# Editing a Minibinder Against a DEAD/DEAH Box Helicase

The target was a DEAD/DEAH box helicase from Burkholderiaceae; the sequence shown may be only one of its domains.

Target sequence: MSIKGIFVGINKQLDPNISELTGAVRDARALNALFLDSVPGFGAKLLVDEDATKDSVSESIFGTLASAMDDDIIVISFAGHGSPDGGIAVYDTLCSDLSGTTLSMAELGDAFKATRARAVLCILDCCFSGHAPARVLEVPAQPRSAFALEGVAGAARQTR

Starting binder sequence: MDEKEIEDFIAIFEFFKVILELMIKSKGARVTIIVIDRDNGKFYFVVYIPDSHFDIEFVVNLDDFADSDELEKALKRFREYIKKQQ

Here is the predicted structure of the unmutated complex.
């Protein structure tokens, strides 16, 4: 049995139209460190800000899920912006093409269903604009305006 | 982080760890998705039901993590939910 973690935290995207968060990188680092310290044999991968491109996040998550054996335990966390249509914003997400540049929750849900892993715990520290998470995971992401994405992030933003 | 923020974060981490342990011991919740909704101070648990779809099963208020009795009640609800899915 191996226990594997993938921790993603994004405060600042490449697209300046996406509002900057505080705490997402800190939270991803803290979860990574706490799991490594508390769980013997835990293997972890941490992707923060400019390292958390769609390609790198997708390769890490889908690659791990696809290669998992039936005694593998997988922990995945995202801290950052959610798309109102149920996508997750990555470093290189563009407000002008949300459906093409976010991580699709529908594809992630399909990978969760298909993996051989014994257990998958996925932690999403992001907001999906009033949609129930289960419905969001089964519906493909839809293109949305930068204003809608900003609305979700702005409502969650608080000073430290 | 200030001291309270650290304590709250550690409590949330310990909760995730207990959830993972319960998933490993149970065969009823192979996939669990926890969504943290900071706007409403809530966790949503979405559990994969075989041959079906993801479903949201219950909500735990974040204020409940400051009270060990409320944390234990939330864990009891999760254990009971897992058993019902078998």
């Amino acid at each position: 049995m191996s226990i594997k973690g993938i921790f993603v935290g994004i405060n600042k995207q490449l697209d300046p139209n996406i509002s900057e968060l505080t705490g997402a990188v800190r939270d991803a680092r803290a979860l990574n460190a706490l799991f490594l310290d508390s769980v013997p044999g835990f293997g972890a991968k941490l992707l923060v800000d400019e390292d958390a491109t769609k390609d790198s996040v997708s390769e890490s998550i889908f690659g791990t899920l696809a290669s998992a054996m039936d005694d593998d335990i997988i922990v995945i966390s995202f801290a950052g912006h959610g798309s109102p249509d149920g996508g997750i914003a990555v470093y290189d997400t563009l407000c002008s093409d949300l459906s093409g540049t976010t991580l699709s929750m529908a594809e992630l849900g399909d990978a969760f269903k298909a993996t051989r892993a014994r257990a998958v715990l996925c932690i999403l520290d992001c907001c999906f604009s009033g949609h129930a998470p289960a419905r969001v995971l089964e519906v493909p992401a839809q293109p949305r305006s930068a204003f809608a994405l900003e609305g979700v992030a702005g409502a969650a933003r608080q000073t430290r | 982080m200030d001291e309270k923020e650290i304590e709250d974060f550690i409590a949330i981490f310990e909760f995730f760890k207990v959830i993972l342990e319960l998933m490993i011991k149970s065969k009823g919740a192979r996939v669990t998705i926890i969504v943290i909704d900071r706007d409403n101070g809530k966790f949503y648990f979405v559990v994969y039901i075989p041959d079906s779809h993801f479903d949201i099963e219950f909500v735990v208020n974040l204020d409940d993590f400051a009270d060990s009795d409320e944390l234990e009640k939330a864990l009891k609800r999760f254990r009971e939910y897992i058993k019902k899915q078998q």

The structures and the outcomes below all came from computation; nothing here was measured at the bench.

## p.Phe13Leu with p.Ile24Val

The starting design served as the first parent. Both edits fell on the binder's first helix. Phe13 packed against the target's Leu34, Phe35 and Ser38. Ile24, near the helix end, packed on the target's Ile73, while its backbone hydrogen-bonded to the target's Arg118.

The modeled complex suggested that p.Phe13Leu with p.Ile24Val, versus the parent, loosened binding to the target. The parent was kept.

Leu13 still met Leu34 but lost Phe35 and Ser38, whereas Val24 kept both of Ile24's contacts. The smaller, non-aromatic side chain at 13 probably filled less of this greasy patch, though the two edits were not separated.

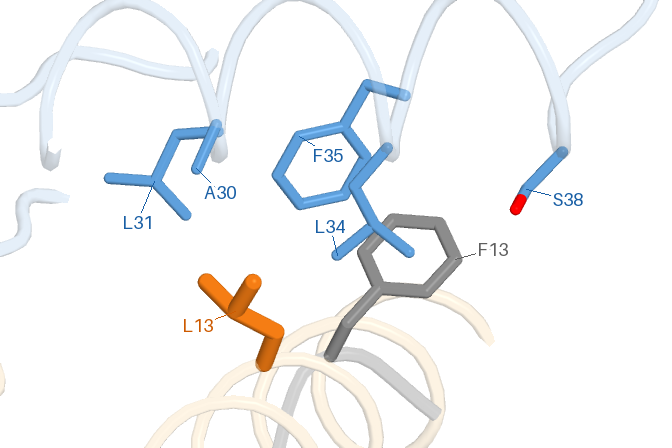
Close-up of p.Phe13Leu, with the old side chain in gray, the new one in orange and the target's Ala30, Leu31, Leu34, Phe35 and Ser38 in blue. Here and below, any dashes link polar atoms that lie close in one sampled model; the text follows the consensus of the predictions, so the two can differ.

## p.Thr32Val with p.Val46Ile

Thr32 sat in the binder's first strand. Its backbone paired with the target's Val120 and Cys122, and its side chain packed on the target's Leu121. Val46, in the second strand, only grazed the target's Leu137.

Predicted affinity of the binder for the target following p.Thr32Val with p.Val46Ile, with the parent as reference, increased. Val32 and Ile46 were carried forward into a new parent.

Val32 kept the backbone pairing and the Leu121 contact, and Ile46 now packed on the target's Ala153. Both edits added hydrophobic character beside nonpolar target residues, which may explain the gain. Which one mattered more is unknown.

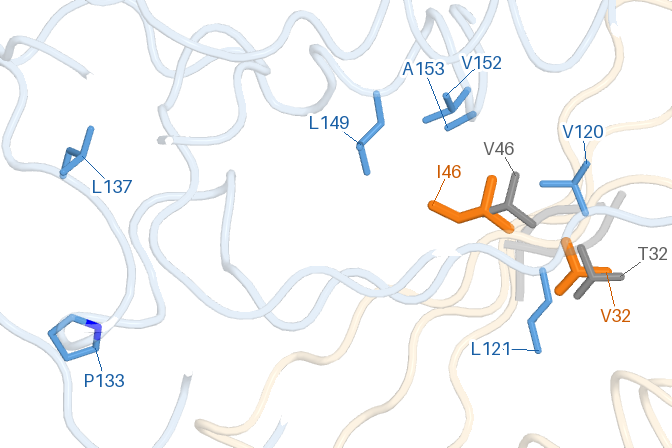
Close-up of p.Thr32Val and p.Val46Ile near the target's Val120, Leu121, Pro133, Leu137, Leu149, Val152 and Ala153.

## p.Phe9Leu with p.Glu57Lys

Phe9, on the first helix, packed on the target's Asp27, Ala30, Leu31 and Leu34. Glu57, in the third strand, had no steady contact with the target.

Carrying p.Phe9Leu with p.Glu57Lys, the modelled complex appeared about as stable as the parent. The edits were not kept.

Leu9 held on to Ala30 alone, and Lys57 touched nothing. Elsewhere, the binder's Val31 gained the target's Val120, and its Phe54 gained Gly109 and Phe112. Those gains may have offset the smaller side chain at 9.

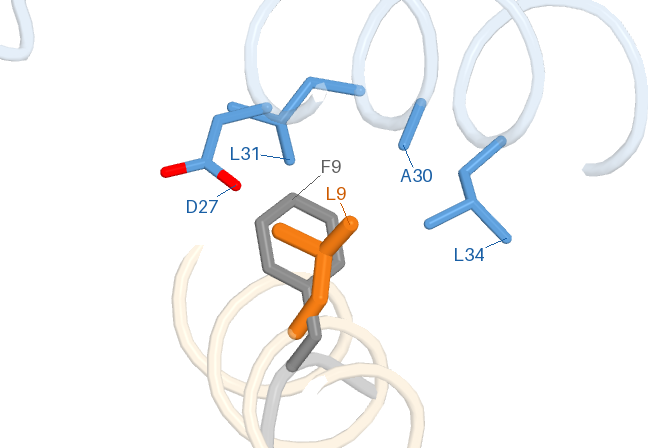
Close-up of p.Phe9Leu beside the target's Asp27, Ala30, Leu31 and Leu34.

## p.Ile24Val with p.Val32Asp

The edit at Ile24 returned, again where the side chain packed on the target's Ile73 and the backbone bonded to Arg118. Its partner replaced Val32, the strand residue paired with the target's Val120 and Cys122 and packed on Leu121.

Per the modelling, p.Ile24Val with p.Val32Asp appeared to compromise binding severely. The parent stayed as it was.

Val24 kept its contacts and added the target's Met1. Asp32 kept its backbone pairing but lost Leu121, and the binder's Arg30 lost two of its side-chain hydrogen bonds, to the backbones of Phe112 and Thr115. The likeliest reason is the negative charge placed against a hydrophobic leucine.

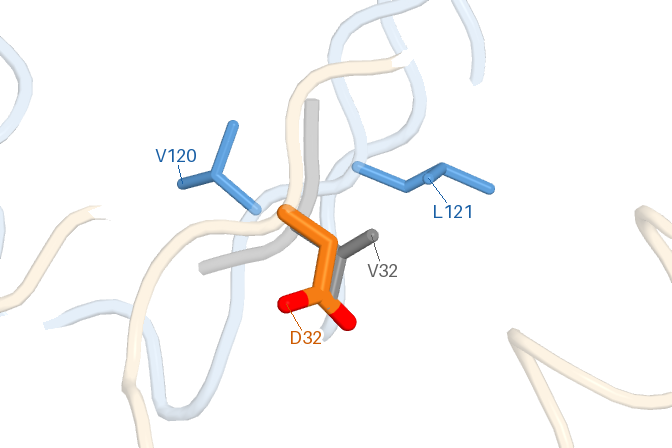
Close-up of p.Val32Asp next to the target's Val120 and Leu121.

## p.Ile33Glu with p.Tyr48Asn

Ile33, in the first strand, packed on the target's Phe112, Cys122, Leu124 and Val152. Tyr48, in the second, packed on the target's Lys113.

The p.Ile33Glu, p.Tyr48Asn mutant probably bound less strongly, by prediction. Neither edit was kept.

Glu33 left all four old neighbors for the target's Arg135, Val136 and Leu137, and its side chain hydrogen-bonded to the backbones of the last two. Asn48 swapped Lys113 for Leu137. New polar contacts apparently did not repay the lost hydrophobic packing, although Tyr48's share cannot be told apart.

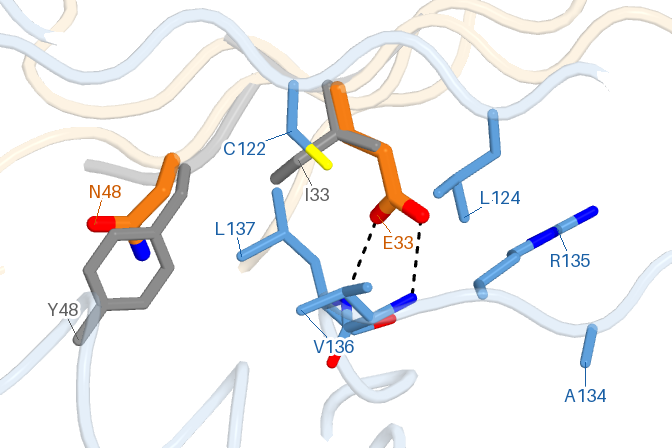
Close-up of p.Ile33Glu and p.Tyr48Asn, the old binder laid onto the new pose, with the target's Cys122, Leu124, Ala134, Arg135, Val136 and Leu137.

## p.Asp39Ile with p.Asp55Leu

Asp39, in a loop after the first strand, lightly brushed the target's His131, Ala132 and Pro133. Asp55, in the third strand, came just within reach of the target's Ala153.

The modeled complex suggested that p.Asp39Ile with p.Asp55Leu, versus the parent, left binding to the target about unchanged. The parent went on without them.

Ile39 packed on the target's Cys127, while Leu55 had no steady contact. Both old residues sat at the margin of the interface, so replacing them probably had little to disturb.

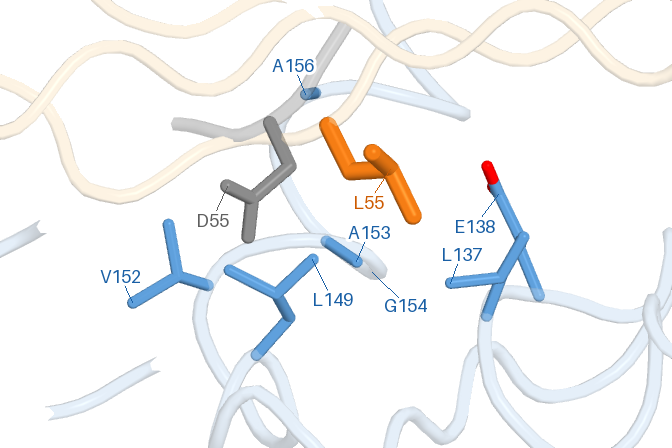
Close-up of p.Asp55Leu, with the target's Leu137, Glu138, Leu149, Val152, Ala153, Gly154 and Ala156 drawn.

## p.Phe16Asp with p.Ile36Val

Phe16, midway along the first helix, packed on the target's Leu31 and Ile123. Ile36, late in the first strand, paired through its backbone with the target's Leu124 and packed on Asp125.

Predicted affinity of the binder for the target following p.Phe16Asp with p.Ile36Val, with the parent as reference, decreased sharply. The parent was retained.

Asp16 lost Leu31 and kept Ile123; Val36 kept every contact Ile36 had made. That points to position 16, where a charged side chain replaced an aromatic one among hydrophobic residues, though the pair was never split.

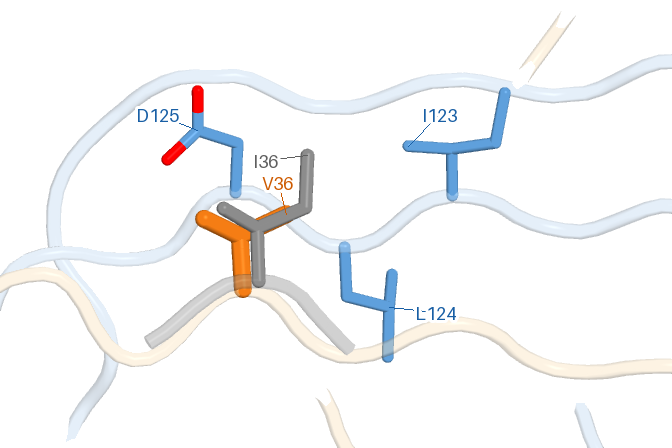
Close-up of p.Ile36Val beside the target's Ile123, Leu124 and Asp125.

## p.Asp39Glu with p.Glu57Val

Asp39 was edited again, still only skimming the target's His131, Ala132 and Pro133. Glu57 had no steady target contact.

Carrying p.Asp39Glu with p.Glu57Val, the modelled complex appeared more stable than the parent. Glu39 and Val57 joined the new parent.

Glu39 packed on the target's Cys127, and Val57 touched nothing. Ile39 had reached Cys127 too, without a predicted gain, so that contact alone is a poor explanation. Small shifts also brought the binder's Val31 onto Val120, Ile33 onto Leu137 and Val35 onto Pro133, but the contacts do not settle the cause.

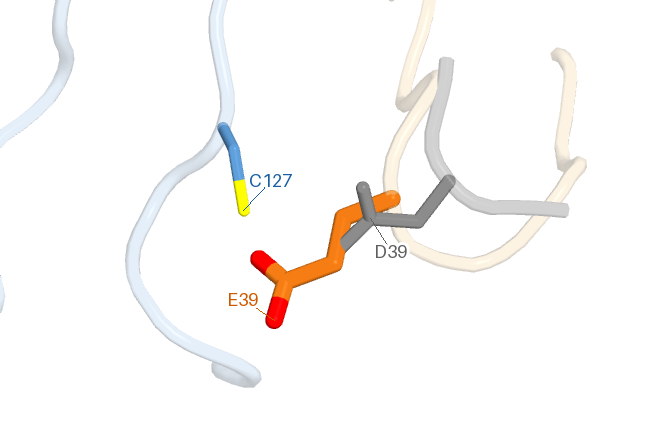
Close-up of p.Asp39Glu, the old binder laid onto the new pose, with the target's Cys127.

## p.Met23Glu with p.Tyr81Glu

Met23, toward the end of the first helix, packed on the target's Ala119 and Leu121. Tyr81, on the second helix, had no steady target contact.

Per the modelling, p.Met23Glu with p.Tyr81Glu appeared to compromise binding. The parent was unchanged.

Neither glutamate made a steady contact. The binder's Phe9 also left the target's Asp27 and Ala30 for Ile123, and its Glu5 drew near Asp27, a like charge. Losing a hydrophobic side chain at 23 is a plausible cause, but p.Tyr81Glu was never tested alone.

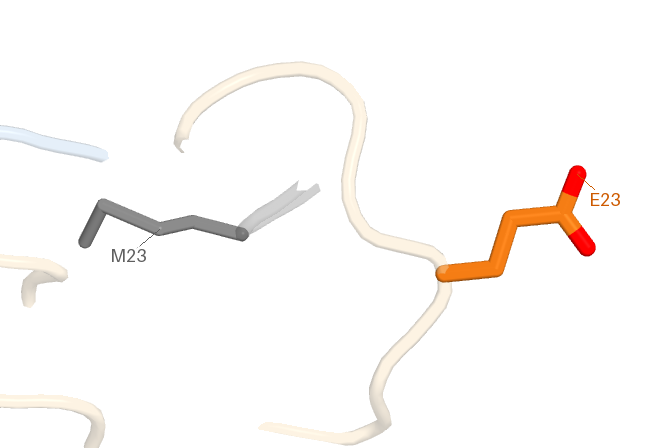
Close-up of p.Met23Glu, the old binder laid onto the new pose, with no target residue close enough to be drawn.

## p.Phe78Ile with p.Glu80Lys

Both residues lay on the binder's second helix, and neither had a steady contact with the target.

The p.Phe78Ile, p.Glu80Lys mutant probably bound less strongly, by prediction. Neither edit was carried forward.

The new residues made no steady contact either. The one recorded loss was between the binder's Ile33 and the target's Leu137. Contacts therefore explain little here; an effect on the binder's own packing is possible but was not shown.

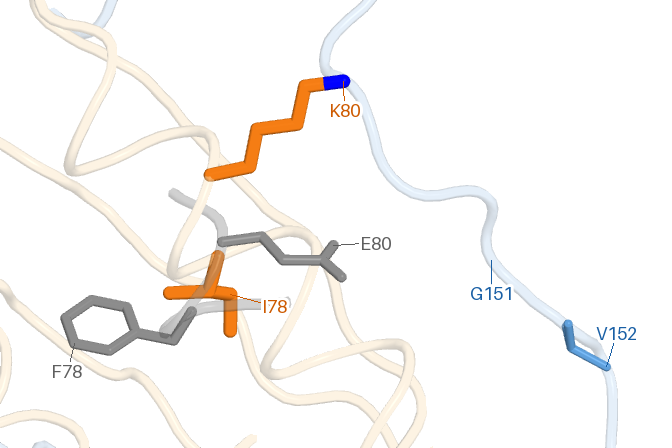
Close-up of p.Phe78Ile and p.Glu80Lys, with the target's Gly151 and Val152 drawn.

## p.Val31Ile with p.Ile82Ser

Val31, early in the first strand, packed on the target's Phe112 and Val120. Ile82, on the second helix, had no steady target contact.

The modeled complex suggested that p.Val31Ile with p.Ile82Ser, versus the parent, loosened binding to the target. The parent remained in place.

Ile31 kept Phe112 but exchanged Val120 for Lys113, and the binder's Phe54 lost Phe112. Ser82 touched nothing. The bulkier isoleucine may have fitted less well, but the serine could also have contributed.

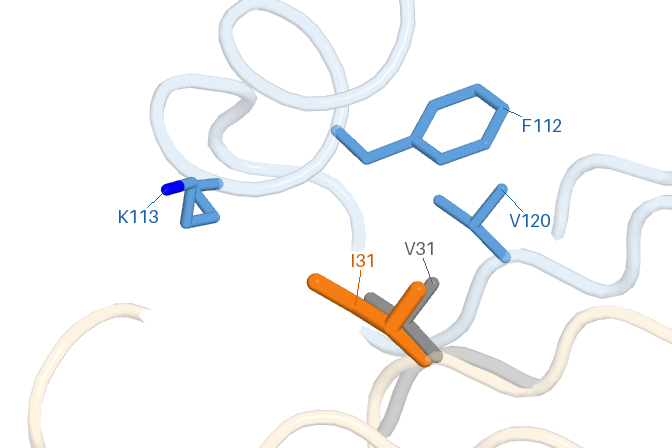
Close-up of p.Val31Ile beside the target's Phe112, Lys113 and Val120.

## p.Val31Glu with p.Ile36Tyr

Val31 again packed on the target's Phe112 and Val120. Ile36 paired with the backbone of Leu124 and packed on Asp125.

Predicted affinity of the binder for the target following p.Val31Glu with p.Ile36Tyr, with the parent as reference, decreased by a large margin. The parent was kept.

Glu31 lost Val120, while Tyr36 kept both of Ile36's contacts. The binder's Arg30 also lost its bond to the backbone of Lys113. A charge in a hydrophobic spot at 31 is the likelier culprit, but the larger Tyr36 cannot be cleared.

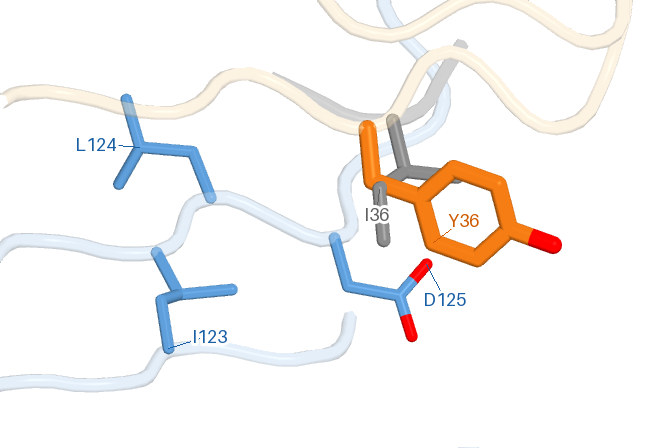
Close-up of p.Ile36Tyr beside the target's Ile123, Leu124 and Asp125.

## p.Lys17Tyr with p.Lys84Glu

Lys17, on the first helix, packed on the target's Val39. Lys84, on the second helix, had no steady target contact.

Carrying p.Lys17Tyr with p.Lys84Glu, the modelled complex appeared more stable than the parent. Tyr17 and Glu84 entered the new parent.

Tyr17 still packed on Val39, and Glu84 touched nothing. An aromatic ring may suit a valine better than a charged lysine does, but p.Lys84Glu was not ruled out as a contributor.

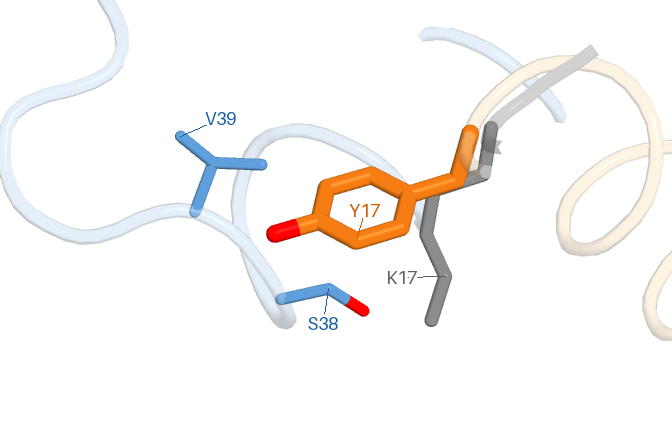
Close-up of p.Lys17Tyr beside the target's Ser38 and Val39.

## p.Ala29Ile with p.Val31Ile

Ala29, in the loop before the first strand, had no steady target contact. Val31 still packed on the target's Phe112 and Val120.

Per the modelling, p.Ala29Ile with p.Val31Ile appeared to compromise binding. The parent stood.

Ile29 touched nothing, and Ile31 kept Phe112 but lost Val120, as it had beside Ser82. The repeat strengthens the inference that the extra bulk at 31 fits poorly, without proving it.

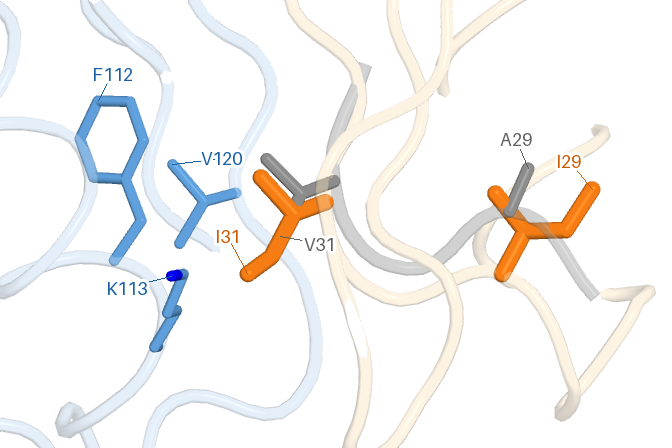
Close-up of p.Ala29Ile and p.Val31Ile beside the target's Phe112, Lys113 and Val120.

## p.Asp55Gln with p.Ile56Phe

Both edits fell in the third strand. Asp55 had no steady target contact, and Ile56 made only slight contact with the target's Pro133.

The p.Asp55Gln, p.Ile56Phe mutant probably bound less strongly, by prediction. Neither edit was kept.

Gln55 just reached the target's Val139, and Phe56 packed on Pro143. Meanwhile the binder's Phe16 lost Leu31 and its Ile19 lost Leu121. The larger Phe56 may have cost more through that shift than it gained locally.

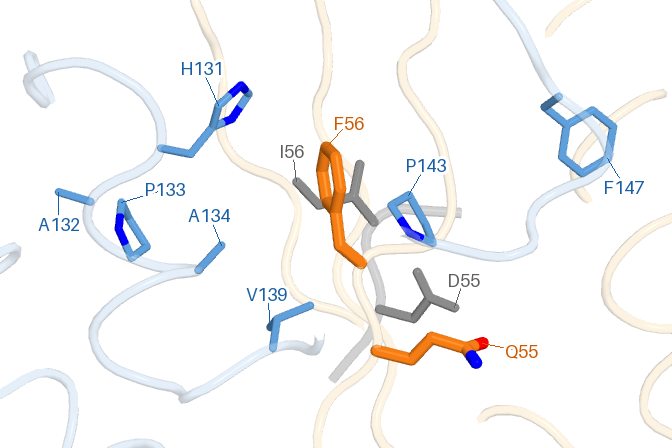
Close-up of p.Asp55Gln and p.Ile56Phe with the target's His131, Ala132, Pro133, Ala134, Val139, Pro143 and Phe147.

## The final design

The best design was the last parent, carrying p.Lys17Tyr, p.Thr32Val, p.Asp39Glu, p.Val46Ile, p.Glu57Val and p.Lys84Glu. It was predicted to bind far better than the starting design, with a confidently modelled interface.

Final binder sequence: MDEKEIEDFIAIFEFFYVILELMIKSKGARVVIIVIDRENGKFYFIVYIPDSHFDIVFVVNLDDFADSDELEKALKRFREYIKEQQ

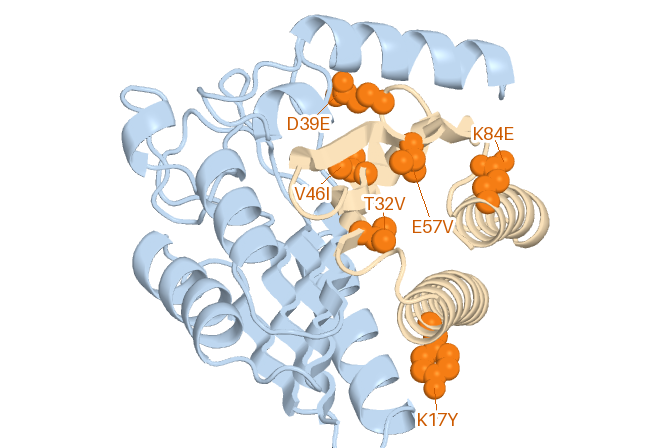
The whole final complex, with the target in pale blue, the binder in pale orange and the side chains that differ from the start as orange spheres.

## What this target wants from a binder

The predictions favor a hydrophobic first helix. Phe13 and Phe16 cover the target's Leu31, Leu34 and Phe35, while Leu20, Met23 and Ile24 cover Ile73 and Leu121. Trimming Phe13 or placing acid at 16 or 23 accompanied predicted losses; position 9 seemed to tolerate leucine, and Tyr17 came with a gain.

They also favor a first strand that pairs with the target's strand from Val120 to Leu124 and carries nonpolar side chains. Valine looked best at 31 and 32, and isoleucine served well at 33. Acid at 31, 32 or 33 always accompanied a loss, a large one at 31 and 32.

Two arginines frame this strand. Arg30 hydrogen-bonds to target backbone, and Arg38 forms salt bridges with Asp27 and Asp125. Neither was edited, so their importance is inferred from contacts alone.

Finally, residues without target contacts are not automatically free to change, as the paired edits at 78 and 80 showed. Because every mutant carried two edits, these lessons remain predictions to test one position at a time.